The target is the ribonuclease P protein component from Mycoplasma.

Target sequence: MKKIYRLRKNWEFDKVLNNGKGDFLINKQLIVYFRKSKYHRVGLTVPKKFAIATQRNYFKRQLKAILREVNITDLLYDFVLIVRKDFINTSFQHKLNETKKLFEKFRKNEKK

Starting binder: DDDDDDDDDDDAFIIRILRYLLRQARRRLKRARANGDEEEAEEVEEIMKLLEEFLREFFGDDD

Predicted starting complex, target first:
Amino acid sequence: MKKIYRLRKNWEFDKVLNNGKGDFLINKQLIVYFRKSKYHRVGLTVPKKFAIATQRNYFKRQLKAILREVNITDLLYDFVLIVRKDFINTSFQHKLNETKKLFEKFRKNEKK
Amino acid sequence: DDDDDDDDDDDAFIIRILRYLLRQARRRLKRARANGDEEEAEEVEEIMKLLEEFLREFFGDDD
Repeated sequence: MKKIYRLRKNWEFDKVLNNGKGDFLINKQLIVYFRKSKYHRVGLTVPKKFAIATQRNYFKRQLKAILREVNITDLLYDFVLIVRKDFINTSFQHKLNETKKLFEKFRKNEKK
Repeated sequence: DDDDDDDDDDDAFIIRILRYLLRQARRRLKRARANGDEEEAEEVEEIMKLLEEFLREFFGDDD
């Protein structure tokens, strides 16, 4: 369970970065790196410099809920989401709205 | 539950991704300028500003 969710960050992403296949989107709250994959895998990351462990777990749970609302769980991509400070300092509804906008850009780019 | 994912390497991993993303953004900017696409160039410059702001938060490089 946790191996699938965690997405073995260091060595798998070195391979992806060396292959040059990934792309990304960014706003003030999130950096979203993604690449096509045979599986759906999501890595959620809150920088240790931005929050203590209890807060990091809380924000990861919020982000999981947001991703369910955005309805991306069936996409065959590796996603890595990195939380920025503005994510930490804003309301859940604001985070949800901005994340919806970000993934609307993702879907437009995918259809292109 | 699958929530024991706080590895000690997260910050190094984030920096590797950010360096890669900055490199890709610089390549996009170079192409936009070569093509005379000023709207693309401005968009990429804003993206790079956001990435650099995030990187600076990690290092706190000001005196």

Every structure and outcome here is a computational prediction, not a laboratory measurement.

## Trial 1: I14L and R16Q

I14L and R16Q leave the design an equally good binder in the prediction. Both lie in the binder's first helix. L14 rests against the target's T45, P47 and I82 just as isoleucine does, as suits a nonpolar side chain of the same size. Q16 gives up the salt bridge to the target's D14, which suggests that this bridge is dispensable. The starting design remains the parent sequence.

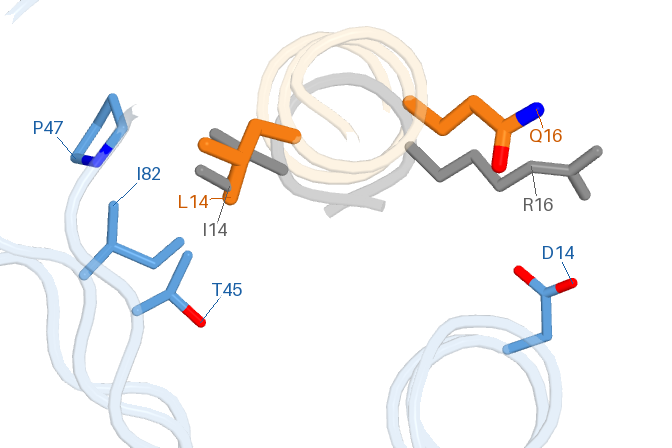
I14L and R16Q near the target's D14, T45, P47 and I82, with old side chains in gray, new ones in orange and target residues in blue. Here and below, any dashes link polar atoms that lie close in one sampled model; the text goes by what most predictions agree on, which may be fewer bonds.

## Trial 2: I14W, L50E and F58H

With I14W, L50E and F58H, the binder is predicted to hold the target more loosely. W14 keeps the target's T45 but loses P47 and I82, perhaps because it is too bulky for the site. In the second helix, E50 trades nonpolar contact with the target's I26 for a salt bridge to R84. H58 stays on the target's P47 and meets K48, but loses F50 and a backbone hydrogen bond with K49. The binder also moves, so the cost is hard to assign to any one change. None is kept.

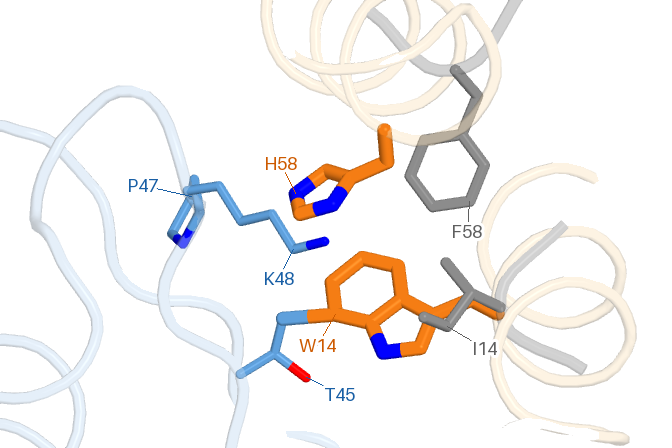
I14W and F58H by the target's T45, P47 and K48, with the old binder overlaid on the new pose.

## Trial 3: D2S, D11N and L50T

D2S, D11N and L50T bring a predicted loss of affinity. S2, in the acidic opening loop, cannot keep the salt bridge to the target's K64, and N11 drops a hydrogen bond to the backbone of the target's K48. T50 still meets the target's I26, but the binder's L51, F54 and E57 each lose some contact. A loosened second helix may be the problem, although the changes are not tested separately. The parent sequence stands.

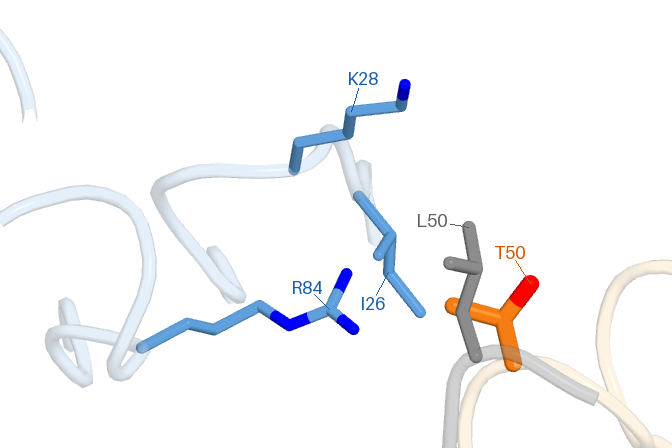
L50T with the target's I26, K28 and R84.

## Trial 4: L51Q and F54E

Introduce L51Q and F54E, and the result is a decline in predicted binding. The binder's F54 lies among the target's I31, P47, F50, I82 and R84, a largely nonpolar site well suited to an aromatic ring. E54 keeps only R84, now through a salt bridge, while the binder's E53 loses its own bridge to that arginine. Q51 retains the target's F24 but not I26. Polar side chains appear to be poor replacements here, and both are discarded.

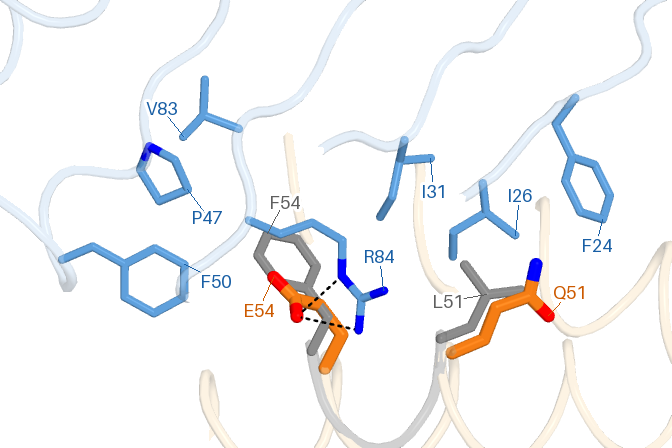
F54E and L51Q among the target's F24, I26, I31, P47, F50, V83 and R84.

## Trial 5: D5S, L18F and L21F

If you make D5S, L18F and L21F, predicted binding stays about the same. In the first helix, F21 extends leucine's contact with the target's F24 to I31 and Y33, whereas F18 finds no lasting partner. S5 loses a salt bridge to the target's K60, and the binder's I17 slips off the target's I82. The gains and losses may cancel. The parent sequence is unchanged.

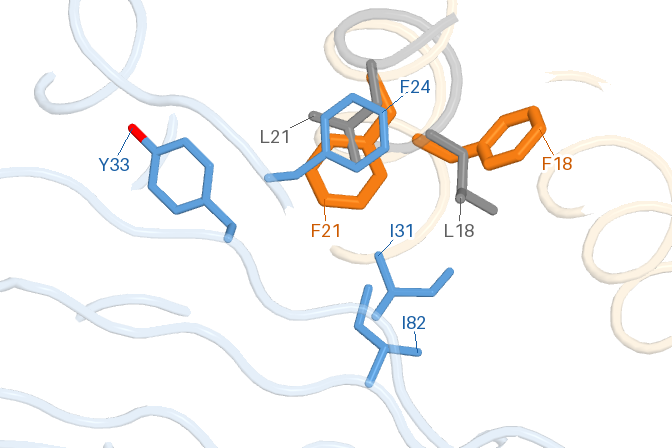
L21F and L18F near the target's F24, I31, Y33 and I82.

## Trial 6: E57K

E57K leaves the design a weaker binder in the prediction. The binder's E57, late in the second helix, lies against the target's F50 and K85. Lysine loses both and makes a backbone hydrogen bond with the target's K49 instead, while the binder's E53 and F54 let go of the target's R84. This single change probably suffers from placing a positive charge near the target's K49, R84 and K85. It is not kept.

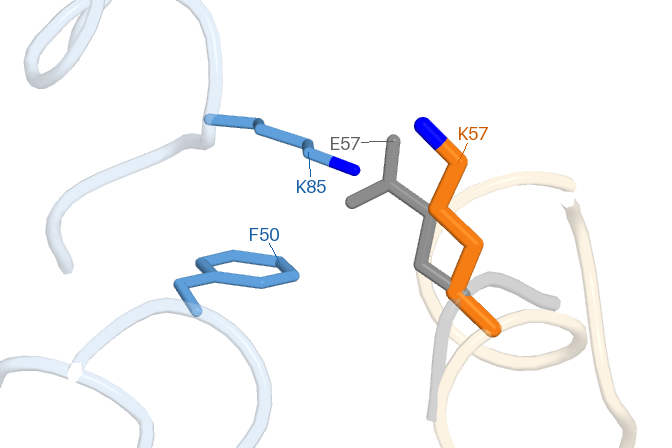
E57K beside the target's F50 and K85.

## Trial 7: F13W and L51F

With F13W and L51F, the binder is predicted to hold the target about as tightly as the parent sequence does. W13, in the first helix, keeps the target's F13 and adds T45 and V80. F51 keeps the target's F24 and I26 and adds I31. However, the binder's F54 loses the target's P47, and F58 loses its hydrogen bond with the target's K49. The larger rings seem to fit without a net benefit, and neither is carried forward.

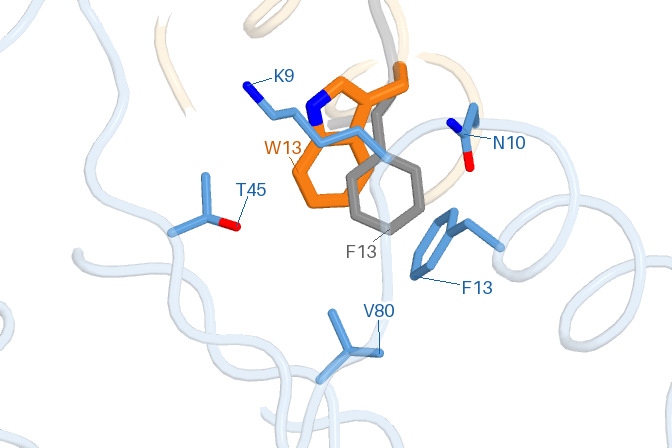
F13W near the target's K9, N10, F13, T45 and V80.

## Trial 8: Q24I

Q24I brings a predicted gain in affinity. The glutamine, in the first helix, has no lasting contact with the target. Isoleucine settles against the target's F24, a ring already met by the binder's L21, I47 and L51. Covering more of this nonpolar surface is the likely reason, and it evidently outweighs losing the polar links from the binder's D2 and D11 to the target's K64 and K48. This design becomes the parent sequence.

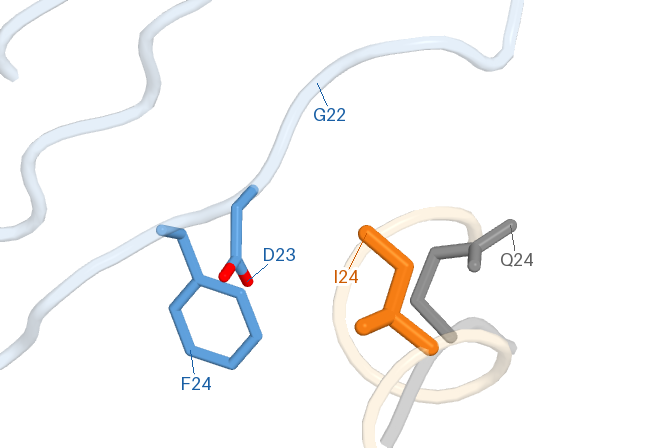
Q24I beside the target's G22, D23 and F24.

## Trial 9: D8G, L51F and E53L

Introduce D8G, L51F and E53L, and predicted binding declines. F51 again adds the target's I31, as it does in trial 7 with no net cost, so suspicion falls on the other changes. L53 cannot form glutamate's salt bridge with the target's R84. G8 only grazes the target's K48, much as aspartate does, but glycine may destabilize the start of the first helix. All three are dropped.

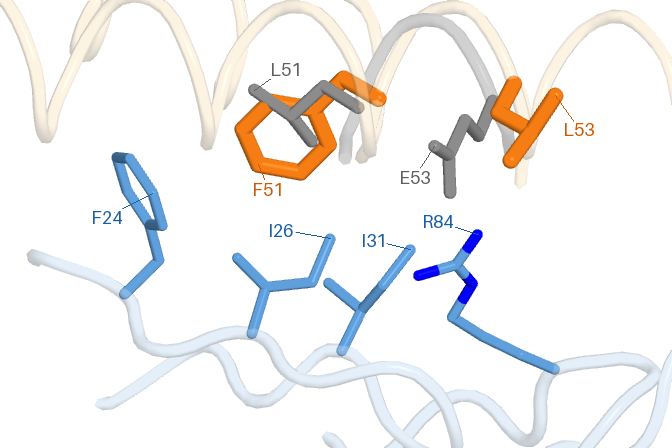
L51F and E53L with the target's F24, I26, I31 and R84.

## Trial 10: D6E, I17E and L21F

If you make D6E, I17E and L21F, predicted binding goes down. F21 spreads over the target's L17, F24, I31 and Y33, and position 6 has little contact before or after. The binder's E17 leaves the target's I82 and sits against the target's L17, putting a charge on a nonpolar surface. Since L21F is tolerated in trial 5, I17E is the likeliest cause, though it is not isolated. The parent sequence stands.

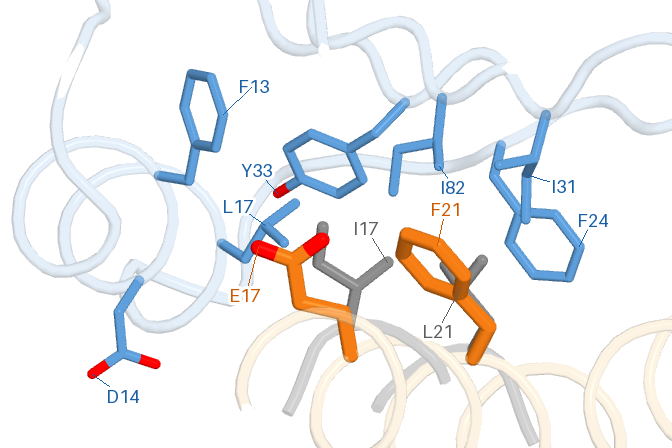
L21F and I17E near the target's F13, D14, L17, F24, I31, Y33 and I82.

## Trial 11: D7N and L21M

D7N and L21M leave predicted binding about as good as before. Flexible M21 reaches the target's I31 and Y33 as well as F24. N7, at the start of the first helix, swaps a backbone hydrogen bond with the target's K48 for a hydrogen bond to K60, and the binder repositions. As in trial 5, wider contact from position 21 comes with no overall gain. Neither change is kept.

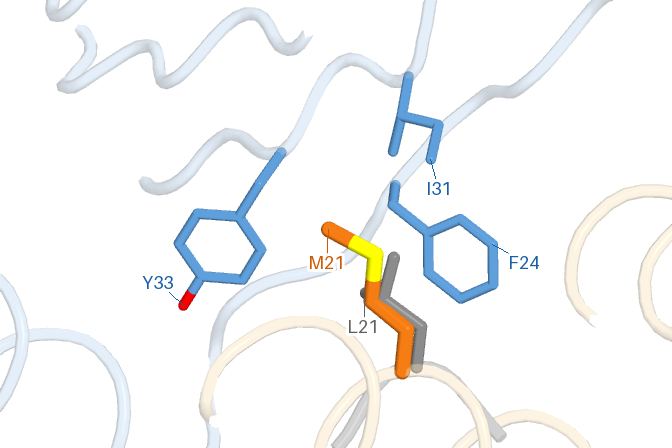
L21M against the target's F24, I31 and Y33.

## Trial 12: Y20V and L21A

With Y20V and L21A, the binder is predicted to hold the target more tightly. V20 keeps the target's L17 but gives up Y33, and A21 still meets the target's F24. The binder settles into a new position, where its D7 and D8 form salt bridges with the target's R56 and K48. The smaller side chains may let the first helix seat better, but the credit belongs to the pair. Both enter the parent sequence.

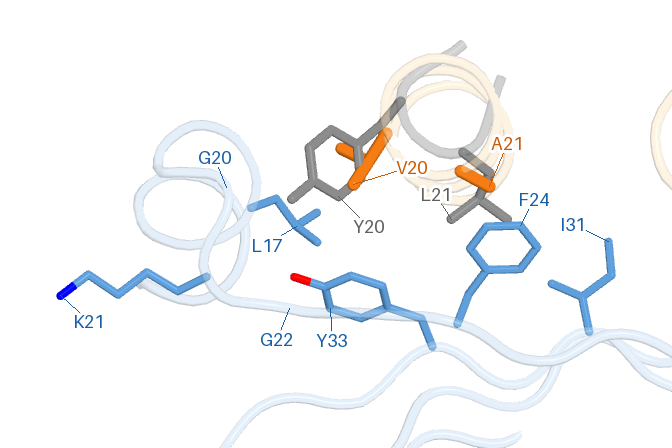
Y20V and L21A near the target's L17, G20, K21, G22, F24, I31 and Y33.

## Trial 13: R16A and D61Q

R16A and D61Q have no clear effect on predicted affinity. A16 loses the salt bridge to the target's D14, and Q61, in the closing loop, loses a marginal contact with the target's K49. Meanwhile, the binder's V20 and A25 pick up the target's Y33 and F24, respectively. As in trial 1, the arginine seems replaceable. The parent sequence is unchanged.

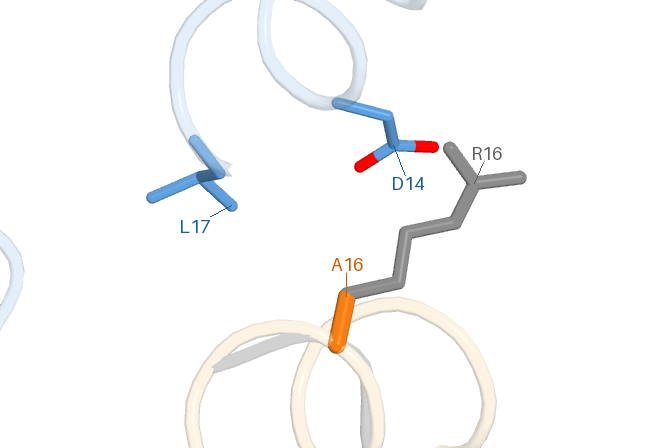
R16A beside the target's D14 and L17.

## Trial 14: D9E

Introduce D9E, and there is no real shift in predicted binding. The aspartate, early in the first helix, has no lasting partner, and the longer glutamate only brushes the target's K48. The binder's D8 loses its salt bridge to that lysine. Keeping the charge at a peripheral position seems to alter little, and the change is set aside.

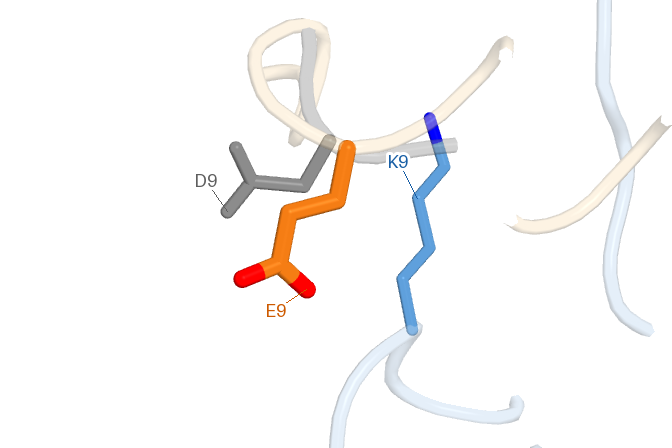
D9E with the target's K9.

## Trial 15: D5M, E57D and D62P

If you make D5M, E57D and D62P, predicted binding goes up. M5 gives the opening loop a nonpolar contact with the target's L7, where aspartate has no steady partner. D57 stays acidic and keeps the target's F50 and K85, but loses a salt bridge to R84. P62, in the closing loop, gives up a bridge to the target's K85. Hydrogen bonds appear between the binder's D10 and the target's T45, and between the binder's L50 backbone and the target's R84. These gains may outweigh the lost bridges, and all three changes join the parent sequence.

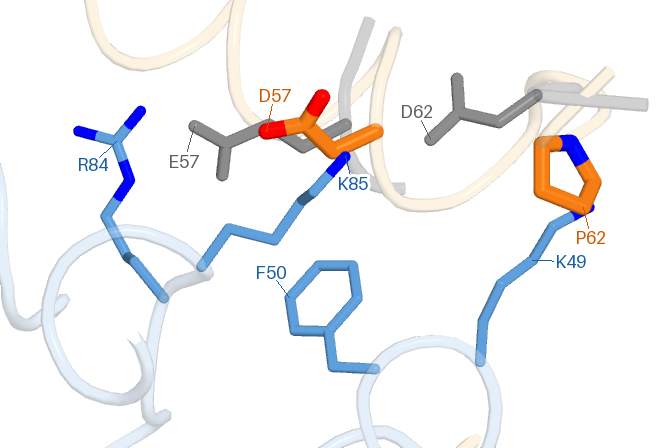
E57D and D62P near the target's K49, F50, R84 and K85.

## Trial 16: D7L, D9E and G60N

D7L, D9E and G60N leave the design an equally good binder in the prediction. As the binder shifts, L7 leaves the target's K48 and R56 for G43, L44 and V80, and the backbones of both L7 and M5 hydrogen-bond with the target's L44. E9 takes over the salt bridge to the target's R56 and adds K60. Against this, N60 loses glycine's backbone hydrogen bond with the target's K49, and the binder's D10 and I14 lose the target's T45. One arrangement seems to replace another of similar worth, and the parent sequence stands.

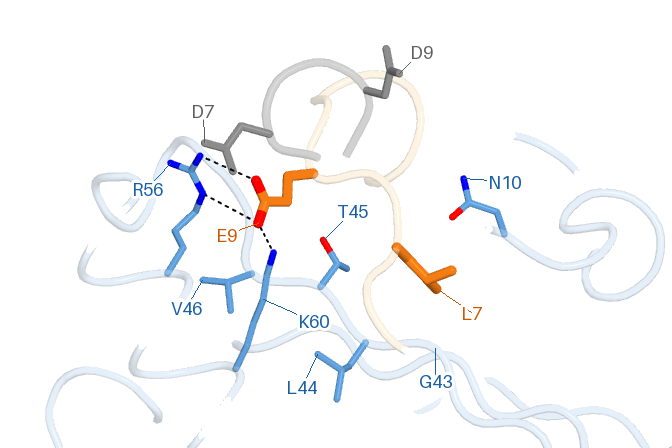
D7L and D9E near the target's N10, G43, L44, T45, V46, R56 and K60, with the old binder overlaid on the new pose.

## Trial 17: L50M, F54Y and F59L

With L50M, F54Y and F59L, the binder is predicted to hold the target far more loosely. Y54 hydrogen-bonds to the backbone of the target's V83 but loses P47. M50 keeps the target's I26 while losing N27 and the backbone hydrogen bond with R84, and L59 loses a faint contact with the target's K49. The binder moves, and its E53 no longer bridges to the target's R84. Accommodating the tyrosine hydroxyl may displace the second helix, although the other changes could contribute. None is kept.

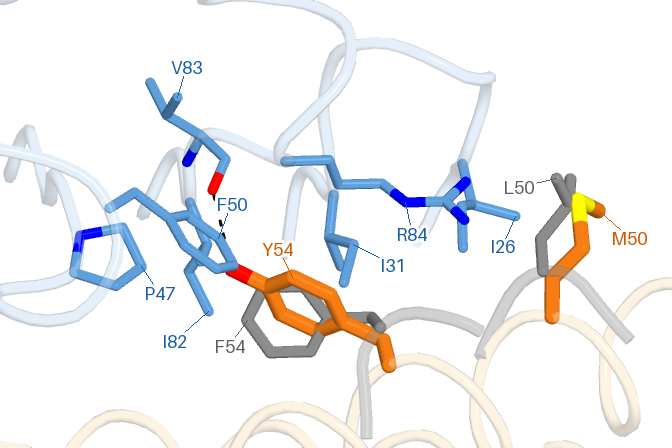
F54Y and L50M among the target's I26, I31, P47, F50, I82, V83 and R84.

## Trial 18: D6T and D10Q

D6T and D10Q bring a predicted gain in affinity. Where D10 hydrogen-bonds only to the target's T45, Q10 lies against that residue and hydrogen-bonds to the target's K60 and the backbone of V46. Glutamine is longer, and its amide can donate as well as accept hydrogen bonds. Position 6 has no lasting contact either way, but the neighboring M5 now meets the target's N10 and F13 and pairs backbones with R8. Either change may help, and both enter the parent sequence.

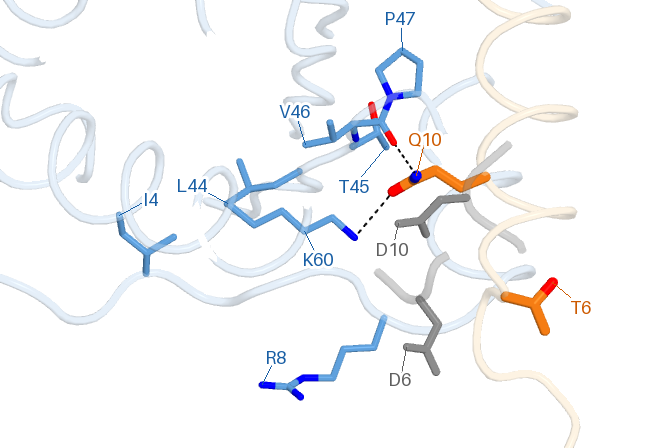
D10Q and D6T near the target's I4, R8, L44, T45, V46, P47 and K60.

## Trial 19: M5Q and Q10E

Introduce M5Q and Q10E, and the result is a decline in predicted binding. Q5 loses methionine's hold on the target's R8, N10 and F13. E10 stays against the target's T45 and forms a salt bridge with K60, but loses the hydrogen bond to the V46 backbone, plausibly because a carboxylate cannot donate one. The new bridge apparently does not repay these losses, and both changes are dropped.

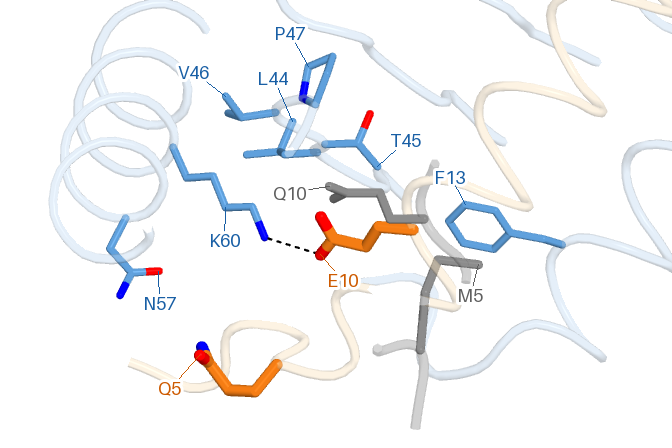
Q10E and M5Q near the target's F13, L44, T45, V46, P47, N57 and K60.

## The resulting design

The best design is the one from trial 18, carrying D5M, D6T, D10Q, Y20V, L21A, Q24I, E57D and D62P. It is predicted to bind far better than the starting design, and its interface is modelled with confidence.

Final binder: DDDDMTDDDQDAFIIRILRVALRIARRRLKRARANGDEEEAEEVEEIMKLLEEFLRDFFGDPD

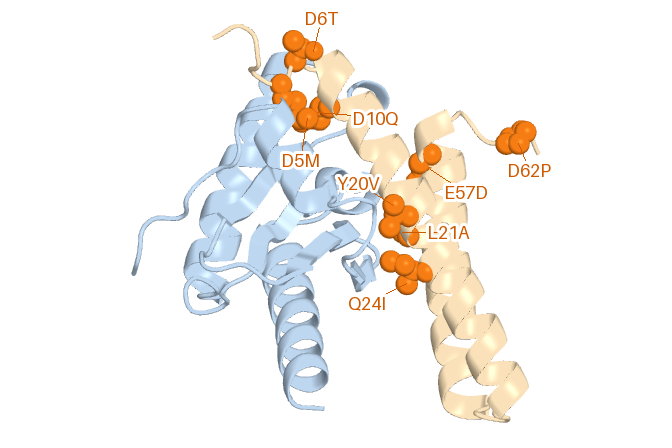
The final complex, with the target in pale blue, the binder in pale orange and side chains that differ from the start as orange spheres.

## What this target wants

The predictions favor a nonpolar core shared between the two helices. The binder's F54 sits among the target's I31, P47, F50 and I82, with F58 beside it on P47. Medium-sized aliphatic residues at binder positions 14 and 17 cover the target's T45, P47, V80 and I82, and an aromatic residue at 13 meets the target's F13. The binder's I24, I47, L50 and L51 cover the target's F24 and I26, and I24 is the one gain shown by a change made alone. Small side chains are favored as a pair at 20 and 21.

Around this core, the predictions favor acidic residues at binder positions 53 and 57, near the target's R84 and K85, and at 7 and 8, near R56 and K48, though 7 tolerates substitutes. They also favor methionine at 5 with glutamine at 10, which engage the target's backbone. Binder positions 9 and 16 appear forgiving.

The clearest thing to avoid is lysine at binder position 57. On the weaker evidence of combined changes, the predictions also disfavor tryptophan at 14, glutamate at 17, replacing L50, F54 or F58, and removing the acid at 53. Although the target is rich in positive charge, trading nonpolar contact for a salt bridge is not favored in these predictions.